# Tuning a minibinder against a GNAT acetyltransferase

The target is a GNAT family acetyltransferase from Pseudomonadota. The site covers its N-terminal strand, a couple of nearby loops and the edge of a helical region.

Target sequence: MVIVPLNSRIHDRSGFDCGVKPLNNFLKLTANQLGERDHSRSYVLVDPIQPSQIIGFYTLTMINFQLDNLPLTLQNKHKFVESAGLISRLAVDKRFQGKRFGSKLLVDALVNLKRAAEIVGFPVVFVDAKEGRADFYSQYGFEPIDQQRLFMTVAAIRKMLSKY

Starting 69-residue binder: DEEEEEDEEMTEEEREELTAEVLRLYKAYAKKQGGTNPKNAKEFIENAKGKYTKSQYRSLALQFRFDLQ

Here is the predicted structure of the unmutated complex.
Amino acid sequence: MVIVPLNSRIHDRSGFDCGVKPLNNFLKLTANQLGERDHSRSYVLVDPIQPSQIIGFYTLTMINFQLDNLPLTLQNKHKFVESAGLISRLAVDKRFQGKRFGSKLLVDALVNLKRAAEIVGFPVVFVDAKEGRADFYSQYGFEPIDQQRLFMTVAAIRKMLSKY
Amino acid sequence: DEEEEEDEEMTEEEREELTAEVLRLYKAYAKKQGGTNPKNAKEFIENAKGKYTKSQYRSLALQFRFDLQ
Repeated sequence: MVIVPLNSRIHDRSGFDCGVKPLNNFLKLTANQLGERDHSRSYVLVDPIQPSQIIGFYTLTMINFQLDNLPLTLQNKHKFVESAGLISRLAVDKRFQGKRFGSKLLVDALVNLKRAAEIVGFPVVFVDAKEGRADFYSQYGFEPIDQQRLFMTVAAIRKMLSKY
Repeated sequence: DEEEEEDEEMTEEEREELTAEVLRLYKAYAKKQGGTNPKNAKEFIENAKGKYTKSQYRSLALQFRFDLQ
């Protein structure tokens, strides 16, 4: 199983179903176009011997950083920062759920965001969690800031990844 | 090509080496899985010869090595 950039000429987006219609539709209709325009980057988990079948995906982008919802200590520490990384989407096809592929996708996303932060510089990563997914992200050290968004500092990500 | 404008630099020699390593690992992976149909093999090989960054080739190699353990 490998994670590679989405390639619309190879990967079959129409067959993907994670059980959450907005996530299915994003992959089907939007993800490739945004990648071609450098608005975001989408990555897919595939079995290399069946490379067109998308097992799962995630999407990365940058967003404007809003301090107001973070703990005061972080607000003081990062008050001049304007940008953060975002995992805007993460999903696994129903046929492949319950096999820890979501964890594989998340770890890969965090590795890529850590590398991006080492090049560009941003202190915080957000993730947008669809209903019922907050607990999954909390296992990795993400903390909620509102109903759908959790955060993790790049320092905490670096520490979590160093345990391997 | 825009690959030379990315944040990570990769020489042409490095590209050839990393691509060759990924393709060797793919062949070993496919054999361990009991083979693959020729169309699927062609699709993966042509995509792997695409314009990945240095870190993407290294990530692919690591993921294959993990699966081959």

Every structure and outcome here is computed, and none has been checked by experiment. Each mutant is compared with the parent sequence, meaning the best design up to that point.

## 1. What do F44D, Y52S and F64Y do together?

In the binder, F44 rests on target P48 and P51, Y52 on target P5, and F64 on target V2 and P48. The calculation disfavors the mutant and finds no reliable pose. All three edits make nonpolar contacts more polar, a plausible cost, though none can be blamed individually.

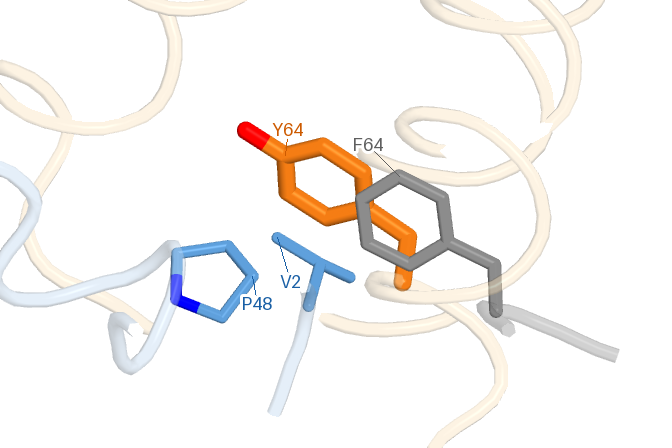
F64Y overlaid on the parent's pose near V2 and P48, with the old side chain gray, the new one orange and target residues blue. Dashes in these pictures mark polar contacts in a single prediction; the discussion ignores those that don't recur across predictions.

## 2. What about Y29F, F44M and Q56I?

Binder Y29 hydrogen-bonds to target D47 and the M1 backbone while lying against P48 and I49. Binder F44 covers target P48 and P51, and binder Q56 only grazes the target. The combination is predicted to destabilize the complex, and its placement is uncertain. Losing the tyrosine hydroxyl may matter, but so may either other edit.

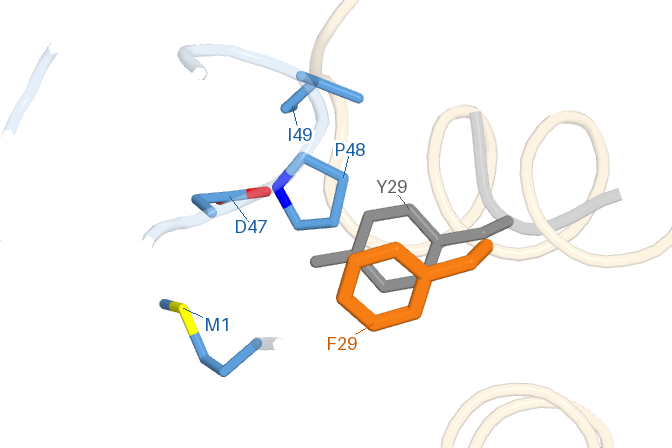
Y29F overlaid on the parent's pose beside target M1, D47, P48 and I49.

## 3. How does E43L fare?

E43, in the binder's second helix, brushes target I10, P51 and S52. Leucine is favored by the calculation, and this mutant becomes the parent sequence. L43 still only skims I10 and P51, so contacts do not explain the gain. Perhaps an uncharged side chain suits those nonpolar neighbors, or leucine steadies the helix.

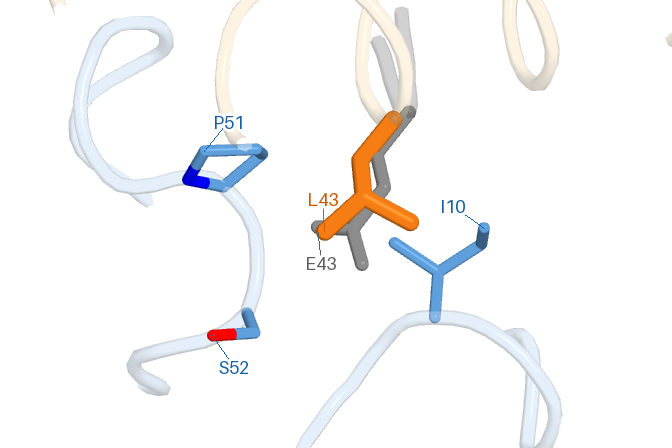
E43L with target I10, P51 and S52.

## 4. What happens with Q63L?

Q63, in the binder's third helix, leans on target V2 and hydrogen-bonds to the I3 backbone. The edit is predicted to destabilize the complex, leaving no trustworthy pose. Leucine could suit a valine neighbor, but its side chain cannot hydrogen-bond to the strand, which is the likely cost.

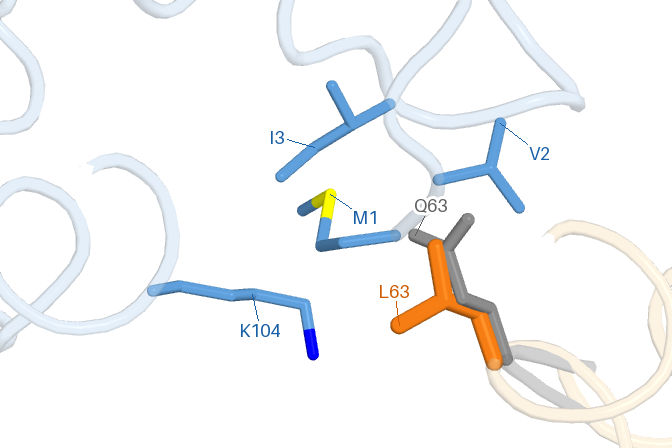
Q63L with target M1, V2, I3 and K104.

## 5. Where does F64E lead?

Binder F64 bridges target V2 and P48. The calculation strongly disfavors glutamate here and cannot settle on a binding mode. A carboxylate between valine and proline would probably shed water without gaining a polar partner.

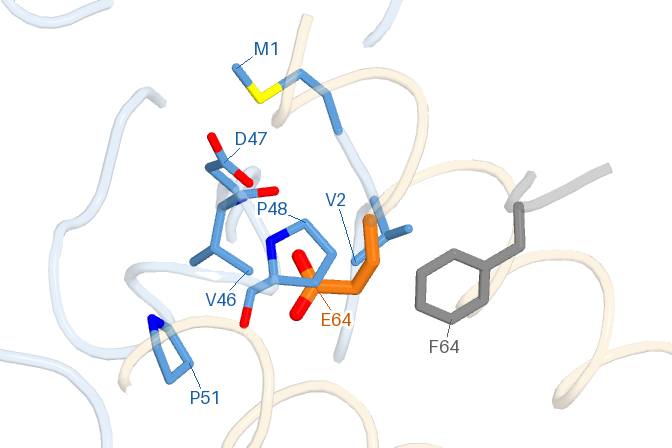
F64E overlaid on the parent's pose near target V2 and P48.

## 6. And Q63E?

This edit keeps the shape of the binder glutamine that meets target V2 and the I3 backbone, but adds a charge. It is predicted to destabilize the complex severely, with no dependable pose. Glutamine's amide can donate a hydrogen bond and charged glutamate cannot, so shape alone seems insufficient.

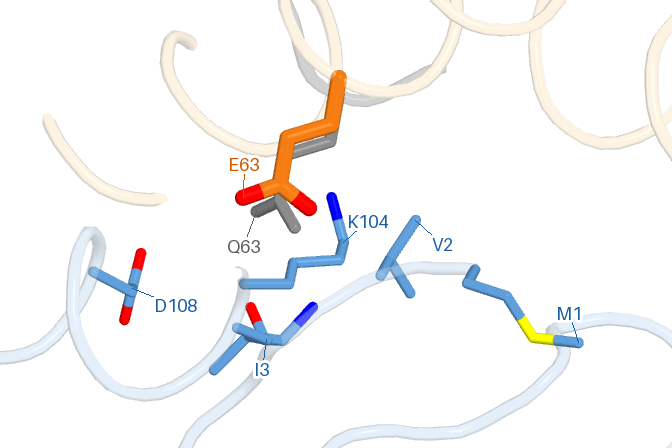
Q63E overlaid on the parent's pose near target V2, I3, K104 and D108.

## 7. What comes of pairing A30E with Q33R?

Both positions lie in the binder's first helix, where A30 just reaches target I49 and Q33 sits against it. The pair is predicted to stabilize the complex and is carried forward. E30 now presses on I49, while R33 keeps that contact and forms a salt bridge with target D47. Long charged side chains may work because their carbon stems cover isoleucine while their tips stay in polar surroundings. The two edits' contributions cannot be separated.

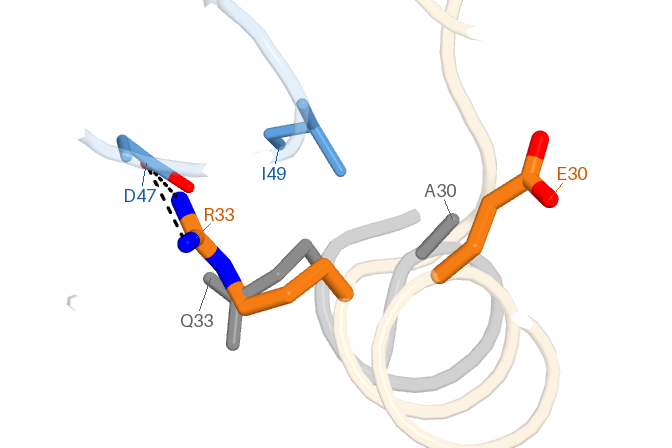
Q33R and A30E with target D47 and I49.

## 8. How do S59H and Q63V play out?

Binder S59 makes glancing contact with target D108 and R115, while binder Q63 engages target V2 and I3. This mutant is heavily disfavored by the calculation, and no convincing pose emerges. Valine lacks the amide and fits helices poorly, though the bulkier histidine could also contribute.

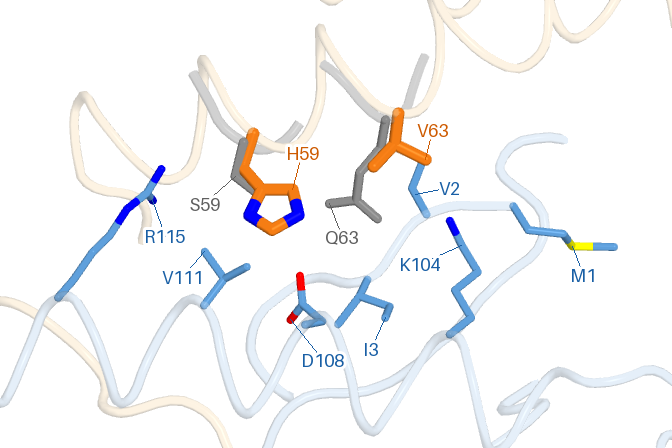
Q63V and S59H overlaid on the parent's pose near target V2, I3, D108 and R115.

## 9. What does Q63M change?

Methionine offers similar length and flexibility to the binder glutamine at target V2 and I3. The edit is predicted to destabilize the complex greatly, and the pose becomes unreliable. Reach apparently cannot substitute for the backbone hydrogen bond.

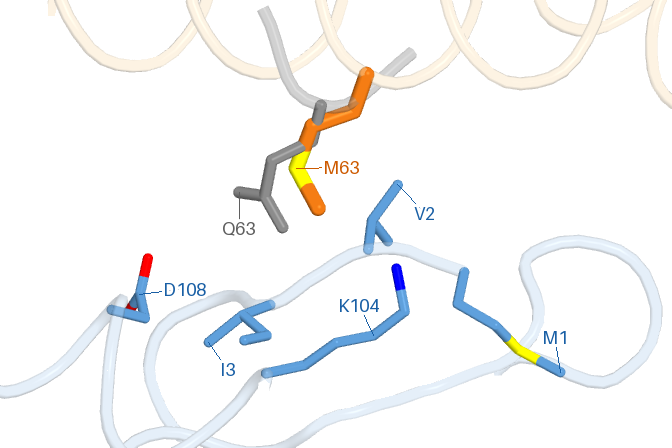
Q63M with target M1, V2, I3, K104 and D108.

## 10. What is the effect of Y52Q?

Y52 sits in a binder loop and, in the current parent sequence, lies against target V4 and P5. Glutamine is sharply disfavored by the calculation, with no well-defined placement. Aromatic rings stack well on proline, and a flexible amide probably cannot supply that flat surface.

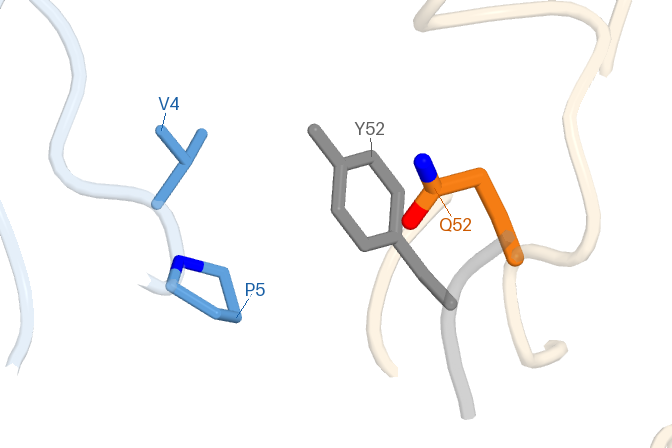
Y52Q with target V4 and P5.

## 11. How is Q63R received?

Arginine brings a longer, positive side chain to the binder position touching target V2 and the I3 backbone. A large destabilization of the complex is predicted, without a credible pose. Arginine can donate hydrogen bonds, so the position seems to require the right size or neutrality as well.

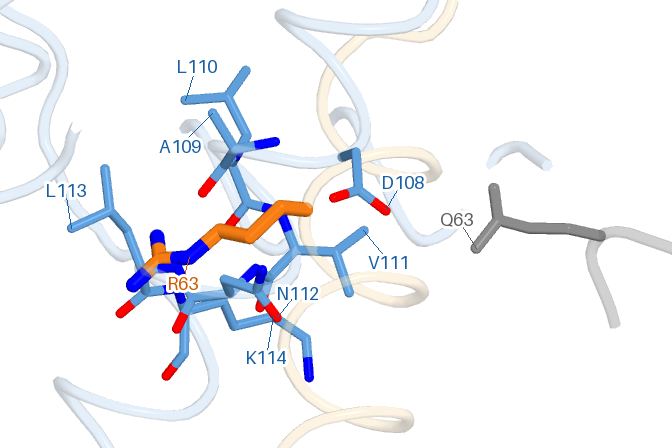
Q63R overlaid on the parent's pose with target residues D108 through K114.

## 12. What follows from N47M?

N47, in the binder's second helix, hydrogen-bonds to target N7 and touches I10. The calculation favors methionine, making this the new parent sequence. M47 gives up the hydrogen bond but contacts both V4 and I10. Meanwhile, binder F44 loses touch with target P51, and binder Y52 with target V4. Covering the nonpolar patch is apparently worth more than those losses.

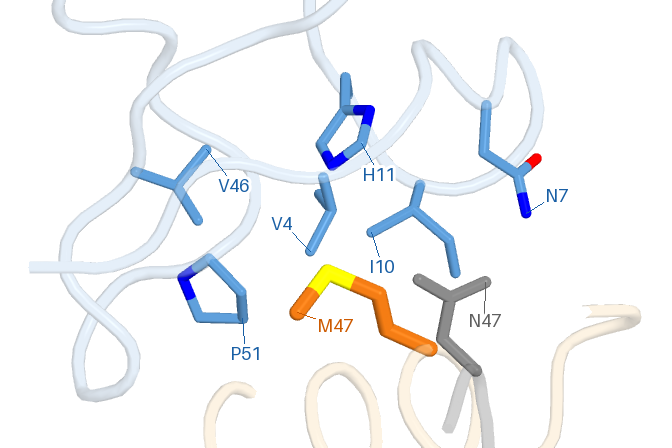
N47M with target V4, N7, I10 and nearby residues.

## 13. What do N40S, L43R and F44H do as a set?

Binder N40 hydrogen-bonds to the target's I49 backbone and lies along I49, Q50 and P51. Binder L43 is peripheral, near target I10, P51 and S52, and binder F44 rests on target P48. The set is predicted to destabilize the complex badly, and its pose is unresolved. Serine may be too short to reach the backbone, and the other edits add polarity beside prolines, but the cause is not isolated.

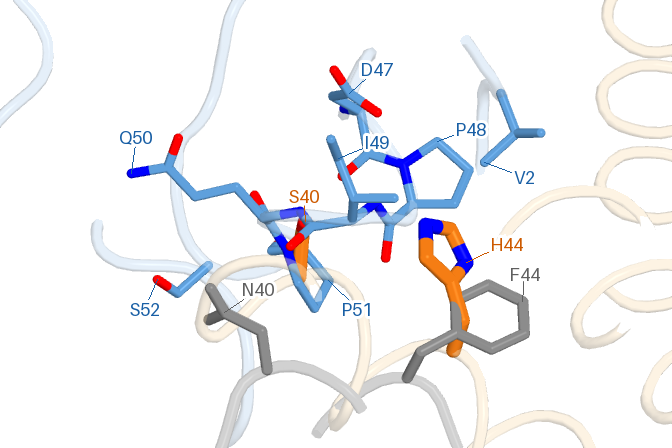
N40S and F44H overlaid on the parent's pose along the target loop from D47 to S52.

## 14. What about Y26M?

Y26, in the binder's first helix, sits against target P48. The calculation disfavors methionine by a wide margin and yields no firm pose. Methionine is hydrophobic, so the missing feature is probably a rigid ring against the proline.

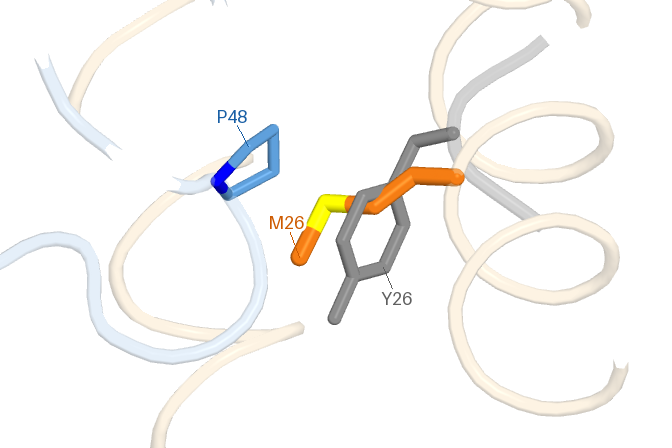
Y26M with target P48.

## 15. How do N40E, M47F and Q63N combine?

Binder N40 and Q63 hydrogen-bond to the target backbone at I49 and I3 respectively, and binder M47 covers target V4 and I10. Together the edits are predicted to destabilize the complex strongly, leaving the arrangement uncertain. Glutamate removes a donor, asparagine shortens the amide's reach and phenylalanine adds rigid bulk. Any of these could be responsible.

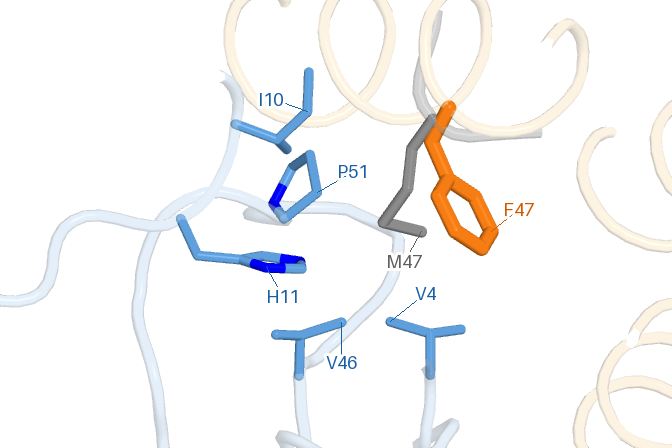
M47F overlaid on the parent's pose near target V4, I10 and P51.

## 16. Where does Y29V leave the interface?

Binder Y29 combines hydrogen bonds to target M1 and D47 with contacts to P48 and I49. Valine is strongly disfavored by the calculation, and no reliable pose is found. Having neither ring nor hydroxyl, it likely forfeits both kinds of interaction.

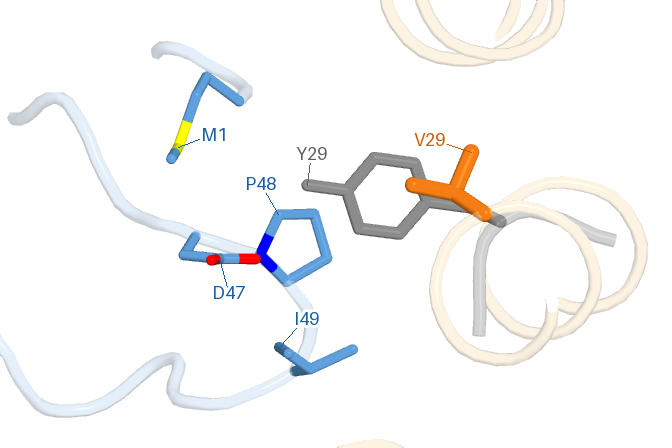
Y29V overlaid on the parent's pose beside target M1, D47, P48 and I49.

## 17. What happens with Y26F, Y52F and F64L?

Binder Y26 meets target P48, Y52 meets target P5, and F64 spans target V2 and P48. The trio is predicted to stabilize the complex and is kept. Each new residue has the same partners as the old one, so the contacts do not explain the improvement or single out an edit. The two hydroxyls appear dispensable, and position 64 seems to need nonpolar bulk more than a ring.

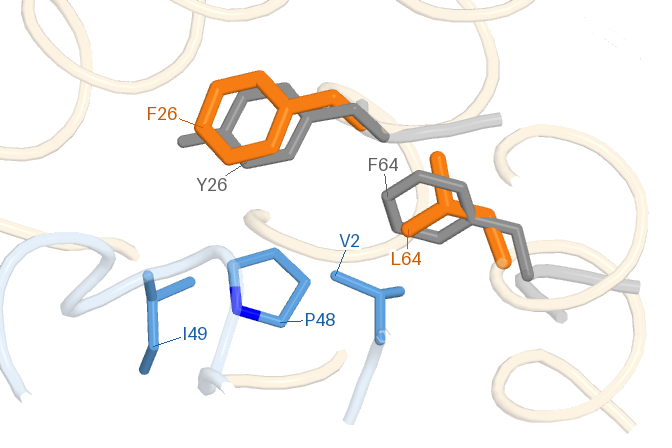
F64L and Y26F with target V2, P48 and I49.

## What this target wants

The best design carries Y26F, A30E, Q33R, E43L, N47M, Y52F and F64L. The calculation favors it far above the starting binder and predicts its interface with confidence.

Final sequence: DEEEEEDEEMTEEEREELTAEVLRLFKAYEKKRGGTNPKNAKLFIEMAKGKFTKSQYRSLALQLRFDLQ

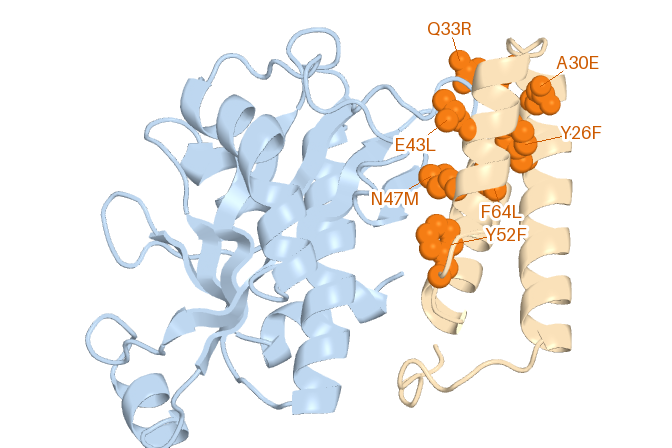
The final complex, with the target pale blue, the binder pale orange and side chains that differ from the start as orange spheres.

The predictions favor aromatic rings at binder positions 26 and 52, against target P48 and P5, and phenylalanine serves at both. Binder F44 also covers P48, though it is only ever edited alongside other positions. Nonpolar side chains suit the target's valines and isoleucine: binder M47 on V4 and I10, L60 on V2 and V4, and L64 between V2 and P48. Leucine is also preferred to glutamate at peripheral binder position 43.

Among polar contacts, the predictions most clearly favor binder Q63 at the target's I3 backbone, since no replacement tried matches it. They also support binder Y29, which bonds to target D47 while covering P48 and I49, and the E30 and R33 pair beside the same loop. Binder T36, N40 and D67 make further modelled hydrogen bonds to the target backbone, but their individual value is untested.

The edits to avoid, according to the calculation, are those that put a charge at binder position 64, remove the rings at 26, 29 or 52, or replace the glutamine at 63.